Scientist: Which surface of the target, a DUF4404 domain-containing protein from unclassified Elusimicrobiota, does this 63-residue minibinder cover?

Target sequence: MINETLSKIEAAIAKVKSGNSREKEELVSLLNKLKTELAALPASRLDDAKSIGYFTEAAAHEATRENSSVQLRNLSVSGISYSVKGFEATHPQLVSVVNEICMILARMGI

Starting binder: MDEFEGLTPEQREILREKMKSVEEFNERYADGFSEFSPERQRRIYRRLVRYYREEILAEAAQQ

The two are predicted to dock like this:
């Protein structure tokens, strides 16, 4: 279950690495931090981690694909943010990493 | 659940257009989405629609 989620983050990293920009390099660094934070989550939070992985892979795909959609990118980013809402008190580093990822993804579509 | 509750007719039309984007998202990413239980799929769908509903209401409050 967590292994599938980590694989989705690795797939997102691979899609982002195909680009060559400072924003993409910063995003790769943050995605690696996200992997570390998700791997440390307790078993009781693994369903939430699955949602984070799903929306993160989708957002990376929308940020790198041809004919990308601003609407789908924004929707996927909102899904990441929603998926971490239950973590603010207990996992502030995870929330911080996700917030930075969301800000970069929003800028890349400009 | 009634995502249209509290919206004007104009706002409901805007939300219907945004719902097309939610449907497109779920179709495009169906491989990952299908890995969720049907209950979680419905919860995700409702949450994504509610994101747009809240956006519509927030924009109205700024006017």
């Amino acid at each position: 279950m967590i292994n599938e989620t980590l694989s989705k983050i690795e797939a997102a990293i691979a899609k982002v690495k195909s680009g060559n920009s400072r924003e993409k390099e910063e995003l790769v660094s943050l995605l690696n931090k996200l992997k570390t934070e998700l791997a440390a989550l307790p078993a009781s939070r693994l369903d939430d981690a699955k949602s984070i992985g799903y929306f993160t892979e989708a957002a990376a795909h929308e940020a790198t694909r041809e004919n990308s959609s601003v609407q789908l990118r924004n929707l996927s980013v909102s899904g990441i943010s929603y998926s971490v809402k239950g973590f603010e008190a207990t996992h502030p580093q995870l929330v911080s990493v996700v917030n930075e990822i969301c800000m970069i993804l929003a800028r890349m579509g400009i | 659940m009634d995502e249209f509750e509290g919206l004007t007719p104009e706002q409901r039309e805007i939300l219907r257009e945004k719902m097309k984007s939610v449907e497109e998202f779920n179709e495009r990413y169906a491989d990952g989405f299908s890995e969720f239980s049907p209950e979680r799929q419905r919860r995700i769908y409702r949450r994504l629609v509610r994101y747009y509903r809240e956006e519509i209401l927030a924009e109205a409050a700024q006017q």

Colleague: A mostly helical face, where target residues Tyr54, Phe55, Ala58, Leu72 and Leu75 form a hydrophobic patch. Around it lie the acidic Glu4, Asp47, Asp48 and Glu62, several basic residues, and Ser78 and Tyr82. All structures and outcomes here are computational estimates, and none has been measured. Each mutant is compared with the template, the best design so far.

Scientist: What does R28E/F33V do to the starting binder?

Colleague: Predicted affinity falls sharply. Binder Arg28 forms a salt bridge with target Glu62, and binder Phe33 rests on target Tyr54. Glutamate may repel that acid and valine may fall short of the ring, but the mutant cannot be placed reliably.

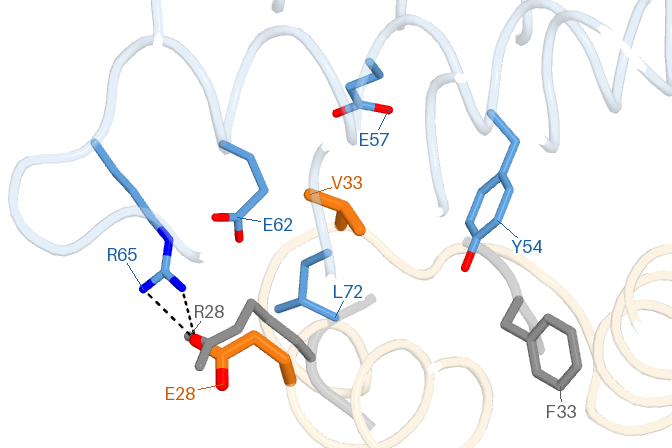
R28E/F33V, with old side chains gray, new ones orange and target residues, including Tyr54, Glu62 and Arg65, blue. These views use one predicted model apiece and draw its polar contacts as dashes; some don't hold up in repeat predictions, and the text doesn't count them.

Scientist: What about S21L?

Colleague: It is predicted to improve binding and becomes the template. In the binder's first helix, Ser21 only grazes the target, whereas leucine packs against target Gln71. The added surface plausibly outweighs a lost contact between binder Val22 and target Leu75.

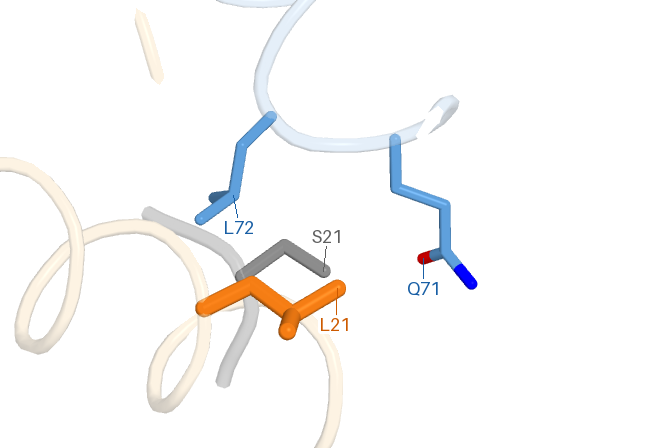
S21L beside target Gln71 and Leu72.

Scientist: And E35R/R47H?

Colleague: Computed binding goes up, so both edits carry forward. Binder Glu35 pairs with target Lys8 but sits near the like-charged Glu4; arginine forms a salt bridge with Glu4 instead. In the third helix, His47 keeps the old arginine's contact with target Tyr82 and adds hydrogen bonds to Ser78, including its backbone. Either edit could contribute.

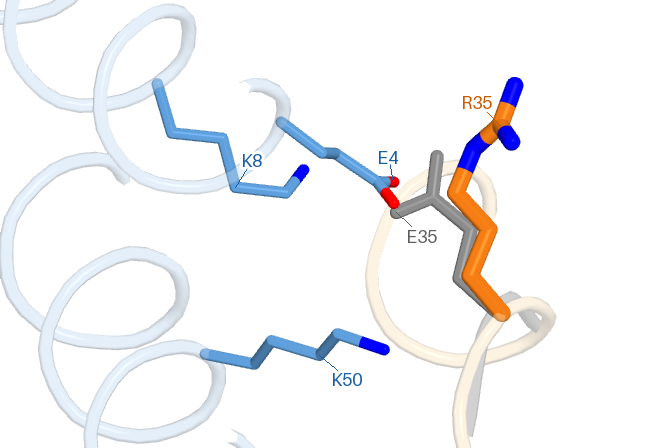
E35R among target Glu4, Lys8 and Lys50.

Scientist: How does F25L fare?

Colleague: It is far inferior by the score. Binder Phe25 spans target Tyr54, Phe55, Ala58, Leu75 and Ser76. Leucine packs only against Leu75, with a backbone hydrogen bond to Tyr54, probably leaving the central patch underfilled.

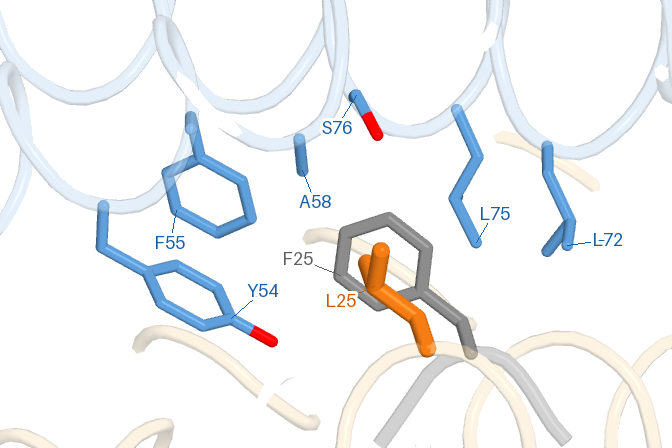
F25L facing target Tyr54, Phe55, Ala58 and Leu75.

Scientist: What happens with Y29D/H47Y?

Colleague: Computed binding goes down steeply. Tyr29, in a binder loop, lies against target Tyr54 and Ala58 and hydrogen-bonds to His61 and Glu62. Aspartate would remove that ring and bring negative charge near Glu62, while tyrosine at binder position 47 may fit poorly beside target Ser78. With no dependable model of the complex, both ideas are conjecture.

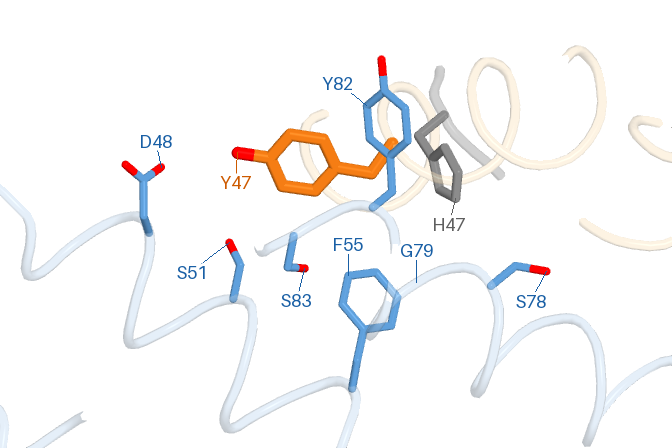
H47Y near target Phe55, Ser78 and Tyr82.

Scientist: And F25L/H47R?

Colleague: The pair is predicted to impair binding severely. Binder Leu25 reaches only target Leu72 and Leu75, and binder Arg47 touches target Tyr82 without histidine's bonds to Ser78. Binder Tyr52 also loses its hydrogen bond to the backbone of target Gln71. Both packing and polar anchoring seem to suffer.

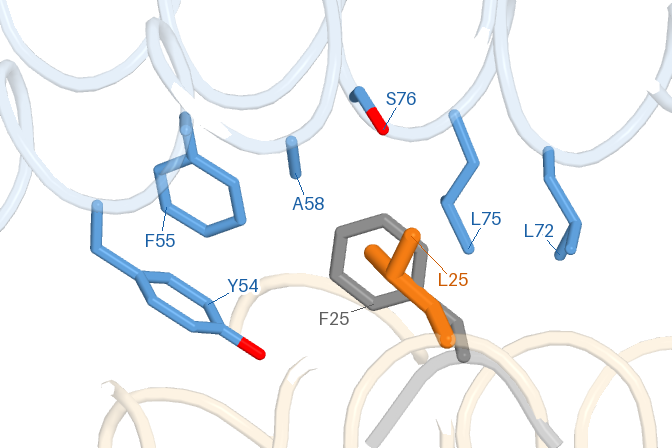
F25L with target Tyr54, Phe55, Leu72 and Leu75.

Scientist: What comes of R40H/Y52W?

Colleague: A large fall in predicted affinity. Binder Arg40 forms salt bridges with target Asp47 and Asp48; the shorter, mostly neutral histidine gives these up and hydrogen-bonds to Ser51. Binder Trp52 packs against target Gln71 and Leu75 but lacks tyrosine's hydrogen bond. Either polar loss could matter.

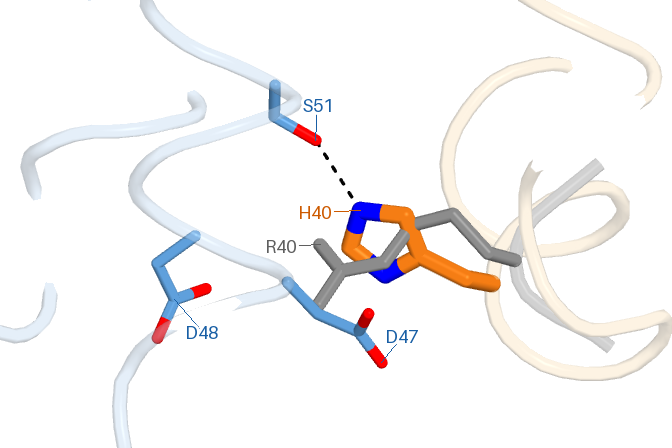
R40H beside target Asp47, Asp48 and Ser51.

Scientist: How about K18H/F33M?

Colleague: Computed binding is essentially unchanged, and the template stays. Binder Lys18 merely brushes target Gln71, and histidine finds no lasting partner. Binder Met33 covers target Tyr54 as phenylalanine does, suggesting that a flexible hydrophobic chain can stand in for the ring.

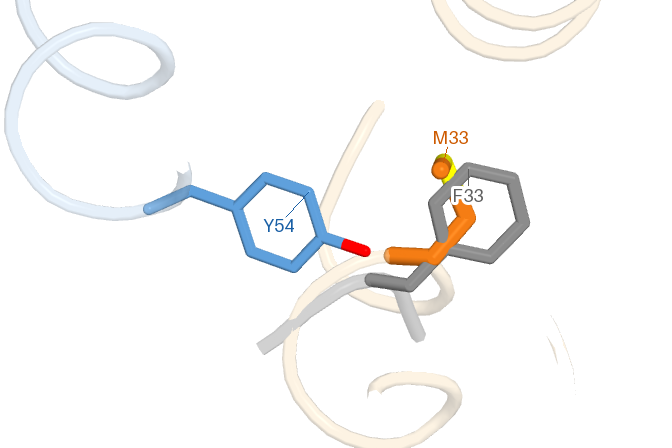
F33M against target Tyr54.

Scientist: What does R40Y do?

Colleague: Predicted affinity falls. Tyrosine packs against target Asp47 and Ser51 and hydrogen-bonds to Asp48, while binder Arg43 gains a hydrogen bond to target Tyr82. These apparently do not repay the loss of arginine's salt bridges to the neighbouring aspartates.

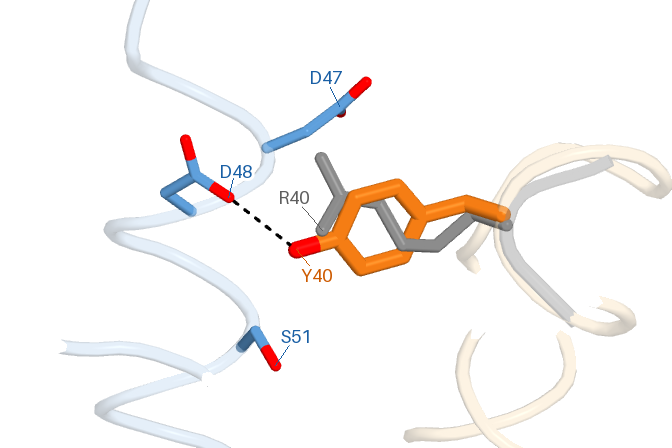
R40Y with target Asp47, Asp48 and Ser51.

Scientist: And H47R alone?

Colleague: That mutant is much inferior by the score. Arginine keeps target Tyr82 and pairs with Asp48, but the Ser78 hydrogen bonds vanish. Binder Arg40 loses its own bridge to Asp48, and binder Phe36 and Ile44 leave target Ser51 and Phe55, respectively. Despite new contacts from the first helix, the rearranged interface seems a poorer fit, which suggests histidine contributes to the gain from E35R/R47H.

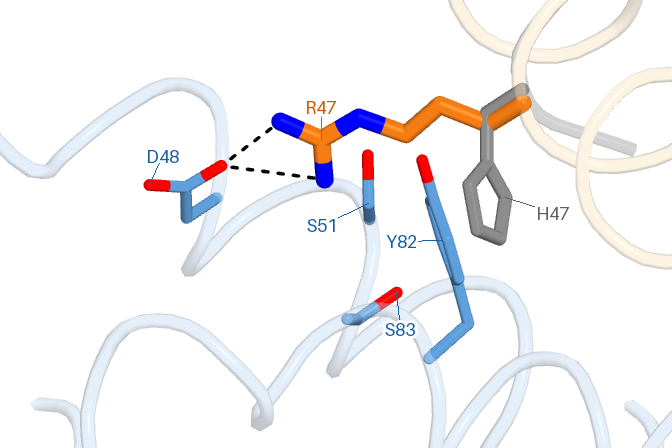
H47R near target Asp48, Ser51 and Tyr82, with the old binder laid onto the new pose.

Scientist: What about F25L/N26L?

Colleague: Predicted affinity rises, and this mutant becomes the template. Binder Leu25 packs against target Leu72, Leu75 and Ser76, while binder Leu26 covers target Tyr54, which asparagine hardly reaches. Since F25L alone does badly on the same template, N26L makes the difference, probably by letting two leucines share the patch one ring had spanned. Whether Leu26 would also help alongside Phe25 is unknown.

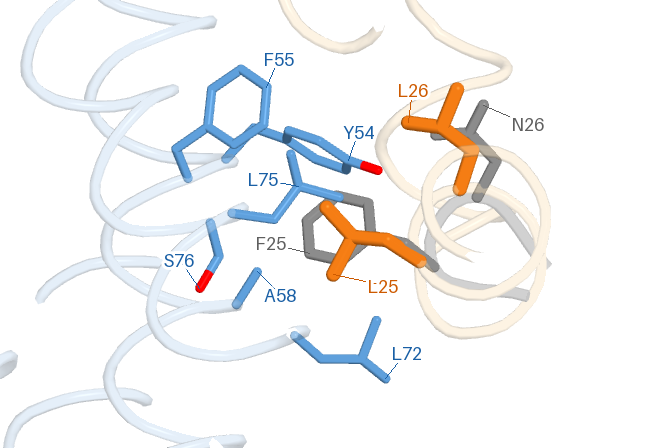
F25L/N26L over target Tyr54, Leu72, Leu75 and Ser76.

Scientist: How does Y29T/H47L compare?

Colleague: It is predicted to impair binding greatly. No trustworthy bound structure emerges, but threonine is probably too short to reach target His61 and Glu62 as binder Tyr29 does. Leucine's side chain also cannot supply histidine's hydrogen bonds to target Ser78.

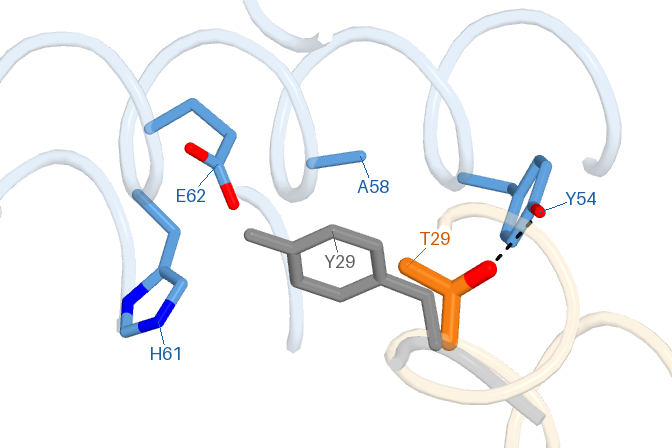
Y29T beside target Tyr54, Ala58, His61 and Glu62.

Scientist: And R40M/R43I?

Colleague: Computed binding goes far down. Methionine cannot keep binder Arg40's salt bridge to target Asp48, while binder Arg43 only skims target Tyr82. Removing two positive charges may weaken attraction to the acidic rim, though the mutant's placement is too uncertain to tell.

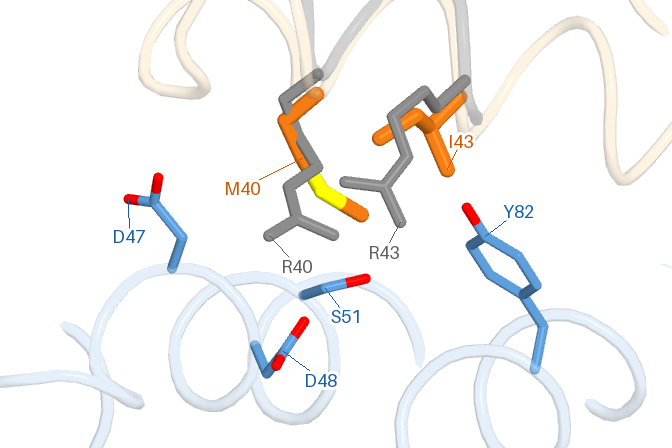
R40M/R43I near target Asp47, Asp48 and Tyr82, with the mutant laid onto the earlier design's pose.

Scientist: What is the result of R28Y/L48S?

Colleague: By the score, it is markedly inferior. In the template, Arg28 pairs with target Glu62, and Leu48 sits against target Phe55 and Leu75. Tyrosine lacks the charge and serine the hydrophobic bulk, so either could be responsible; the prediction settles on no clear binding mode.

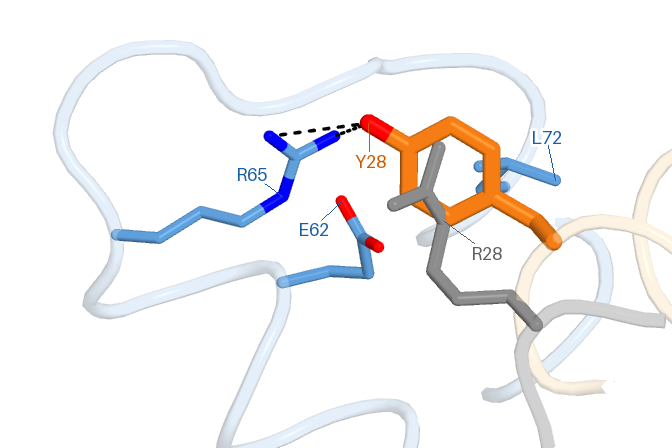
R28Y near target Glu62, Arg65 and Leu72.

Scientist: How about H47F/Y51L?

Colleague: Computed binding goes down. Binder Phe47 still meets target Tyr82 but has no ring nitrogens to bond with Ser78. Binder Leu51 scarcely reaches target Leu75 and Ser78, where tyrosine packs. Both edits plausibly loosen the third helix's hold.

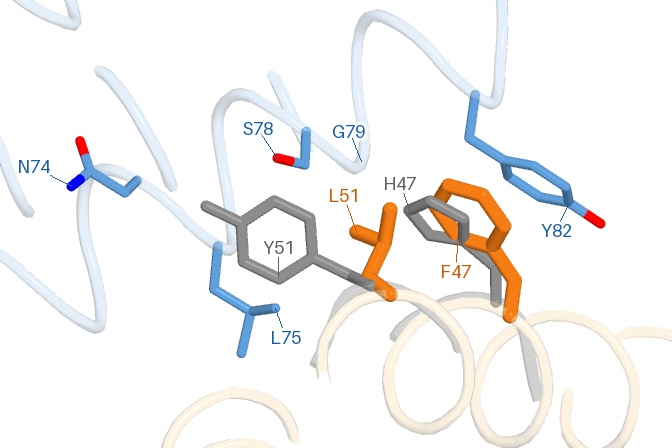
H47F/Y51L alongside target Leu75, Ser78 and Tyr82.

Scientist: What does F36P do?

Colleague: Predicted affinity falls a long way. From a binder loop, Phe36 lies across target Lys50, Ser51 and Tyr54. Proline removes the aromatic surface and restricts the backbone, but without a reliable complex those effects cannot be separated.

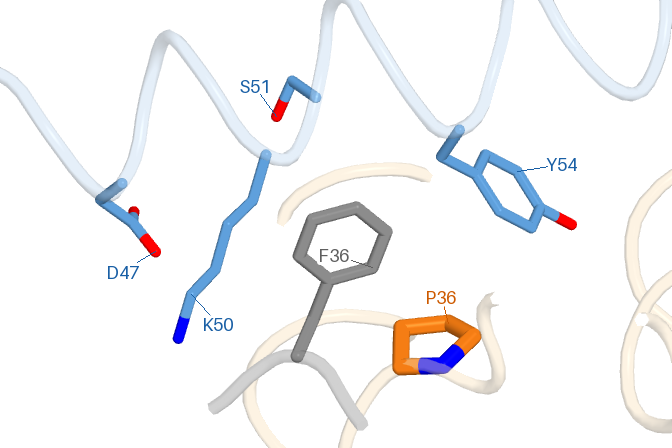
F36P next to target Lys50, Ser51 and Tyr54.

Scientist: And F33Q?

Colleague: It is predicted to impair binding substantially. Glutamine, in the binder's second helix, contacts target Glu4 instead of Tyr54. Packing along the first helix shifts, and binder Tyr29 loses its backbone hydrogen bond to Tyr54. Since the similarly sized methionine is tolerated, polarity is the likely problem.

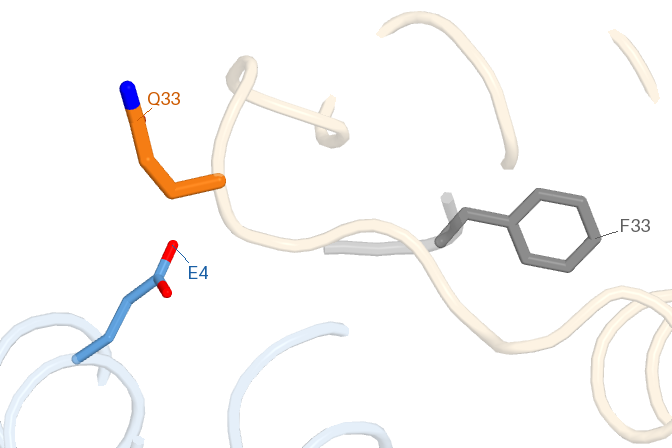
F33Q near target Glu4, with the old binder laid onto the new pose.

Scientist: Which design is best overall?

Colleague: The one carrying S21L/F25L/N26L/E35R/R47H, which is far superior to the start by the score and has a confidently predicted interface.

Its sequence: MDEFEGLTPEQREILREKMKLVEELLERYADGFSRFSPERQRRIYRHLVRYYREEILAEAAQQ

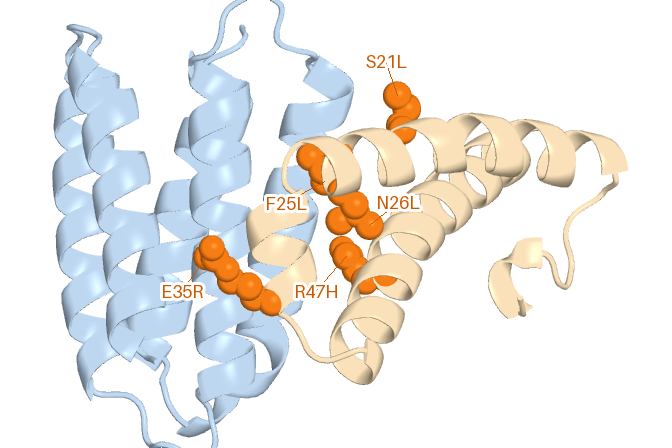
The final complex, with the target pale blue, the binder pale orange and side chains that differ from the start as orange spheres.

Scientist: So what does this target want from a binder?

Colleague: The predictions favor broad hydrophobic cover of its central patch. Binder Leu26, Tyr29, Phe33 and Phe36 surround target Tyr54, and methionine appears acceptable at 33. Binder Leu25, Ile44, Leu48, Tyr51 and Tyr52 cover the region around target Phe55 and Leu75, while binder Leu21 extends the packing to target Gln71.

At the rim, they favor matched polar partners: arginines at binder positions 28, 35 and 40 for target Glu62, Glu4 and Asp48, respectively, tyrosine at 29 for target His61 and Glu62, and histidine at 47 for target Ser78. Single edits support the choices at 40 and 47, while the others rest on paired edits.

They argue against leucine at 25 without its partner at 26, a polar residue like glutamine at 33, proline at 36, losing the charge at 40, and replacing histidine at 47. Less certainly, they also disfavor smaller side chains at 29, 48 and 51.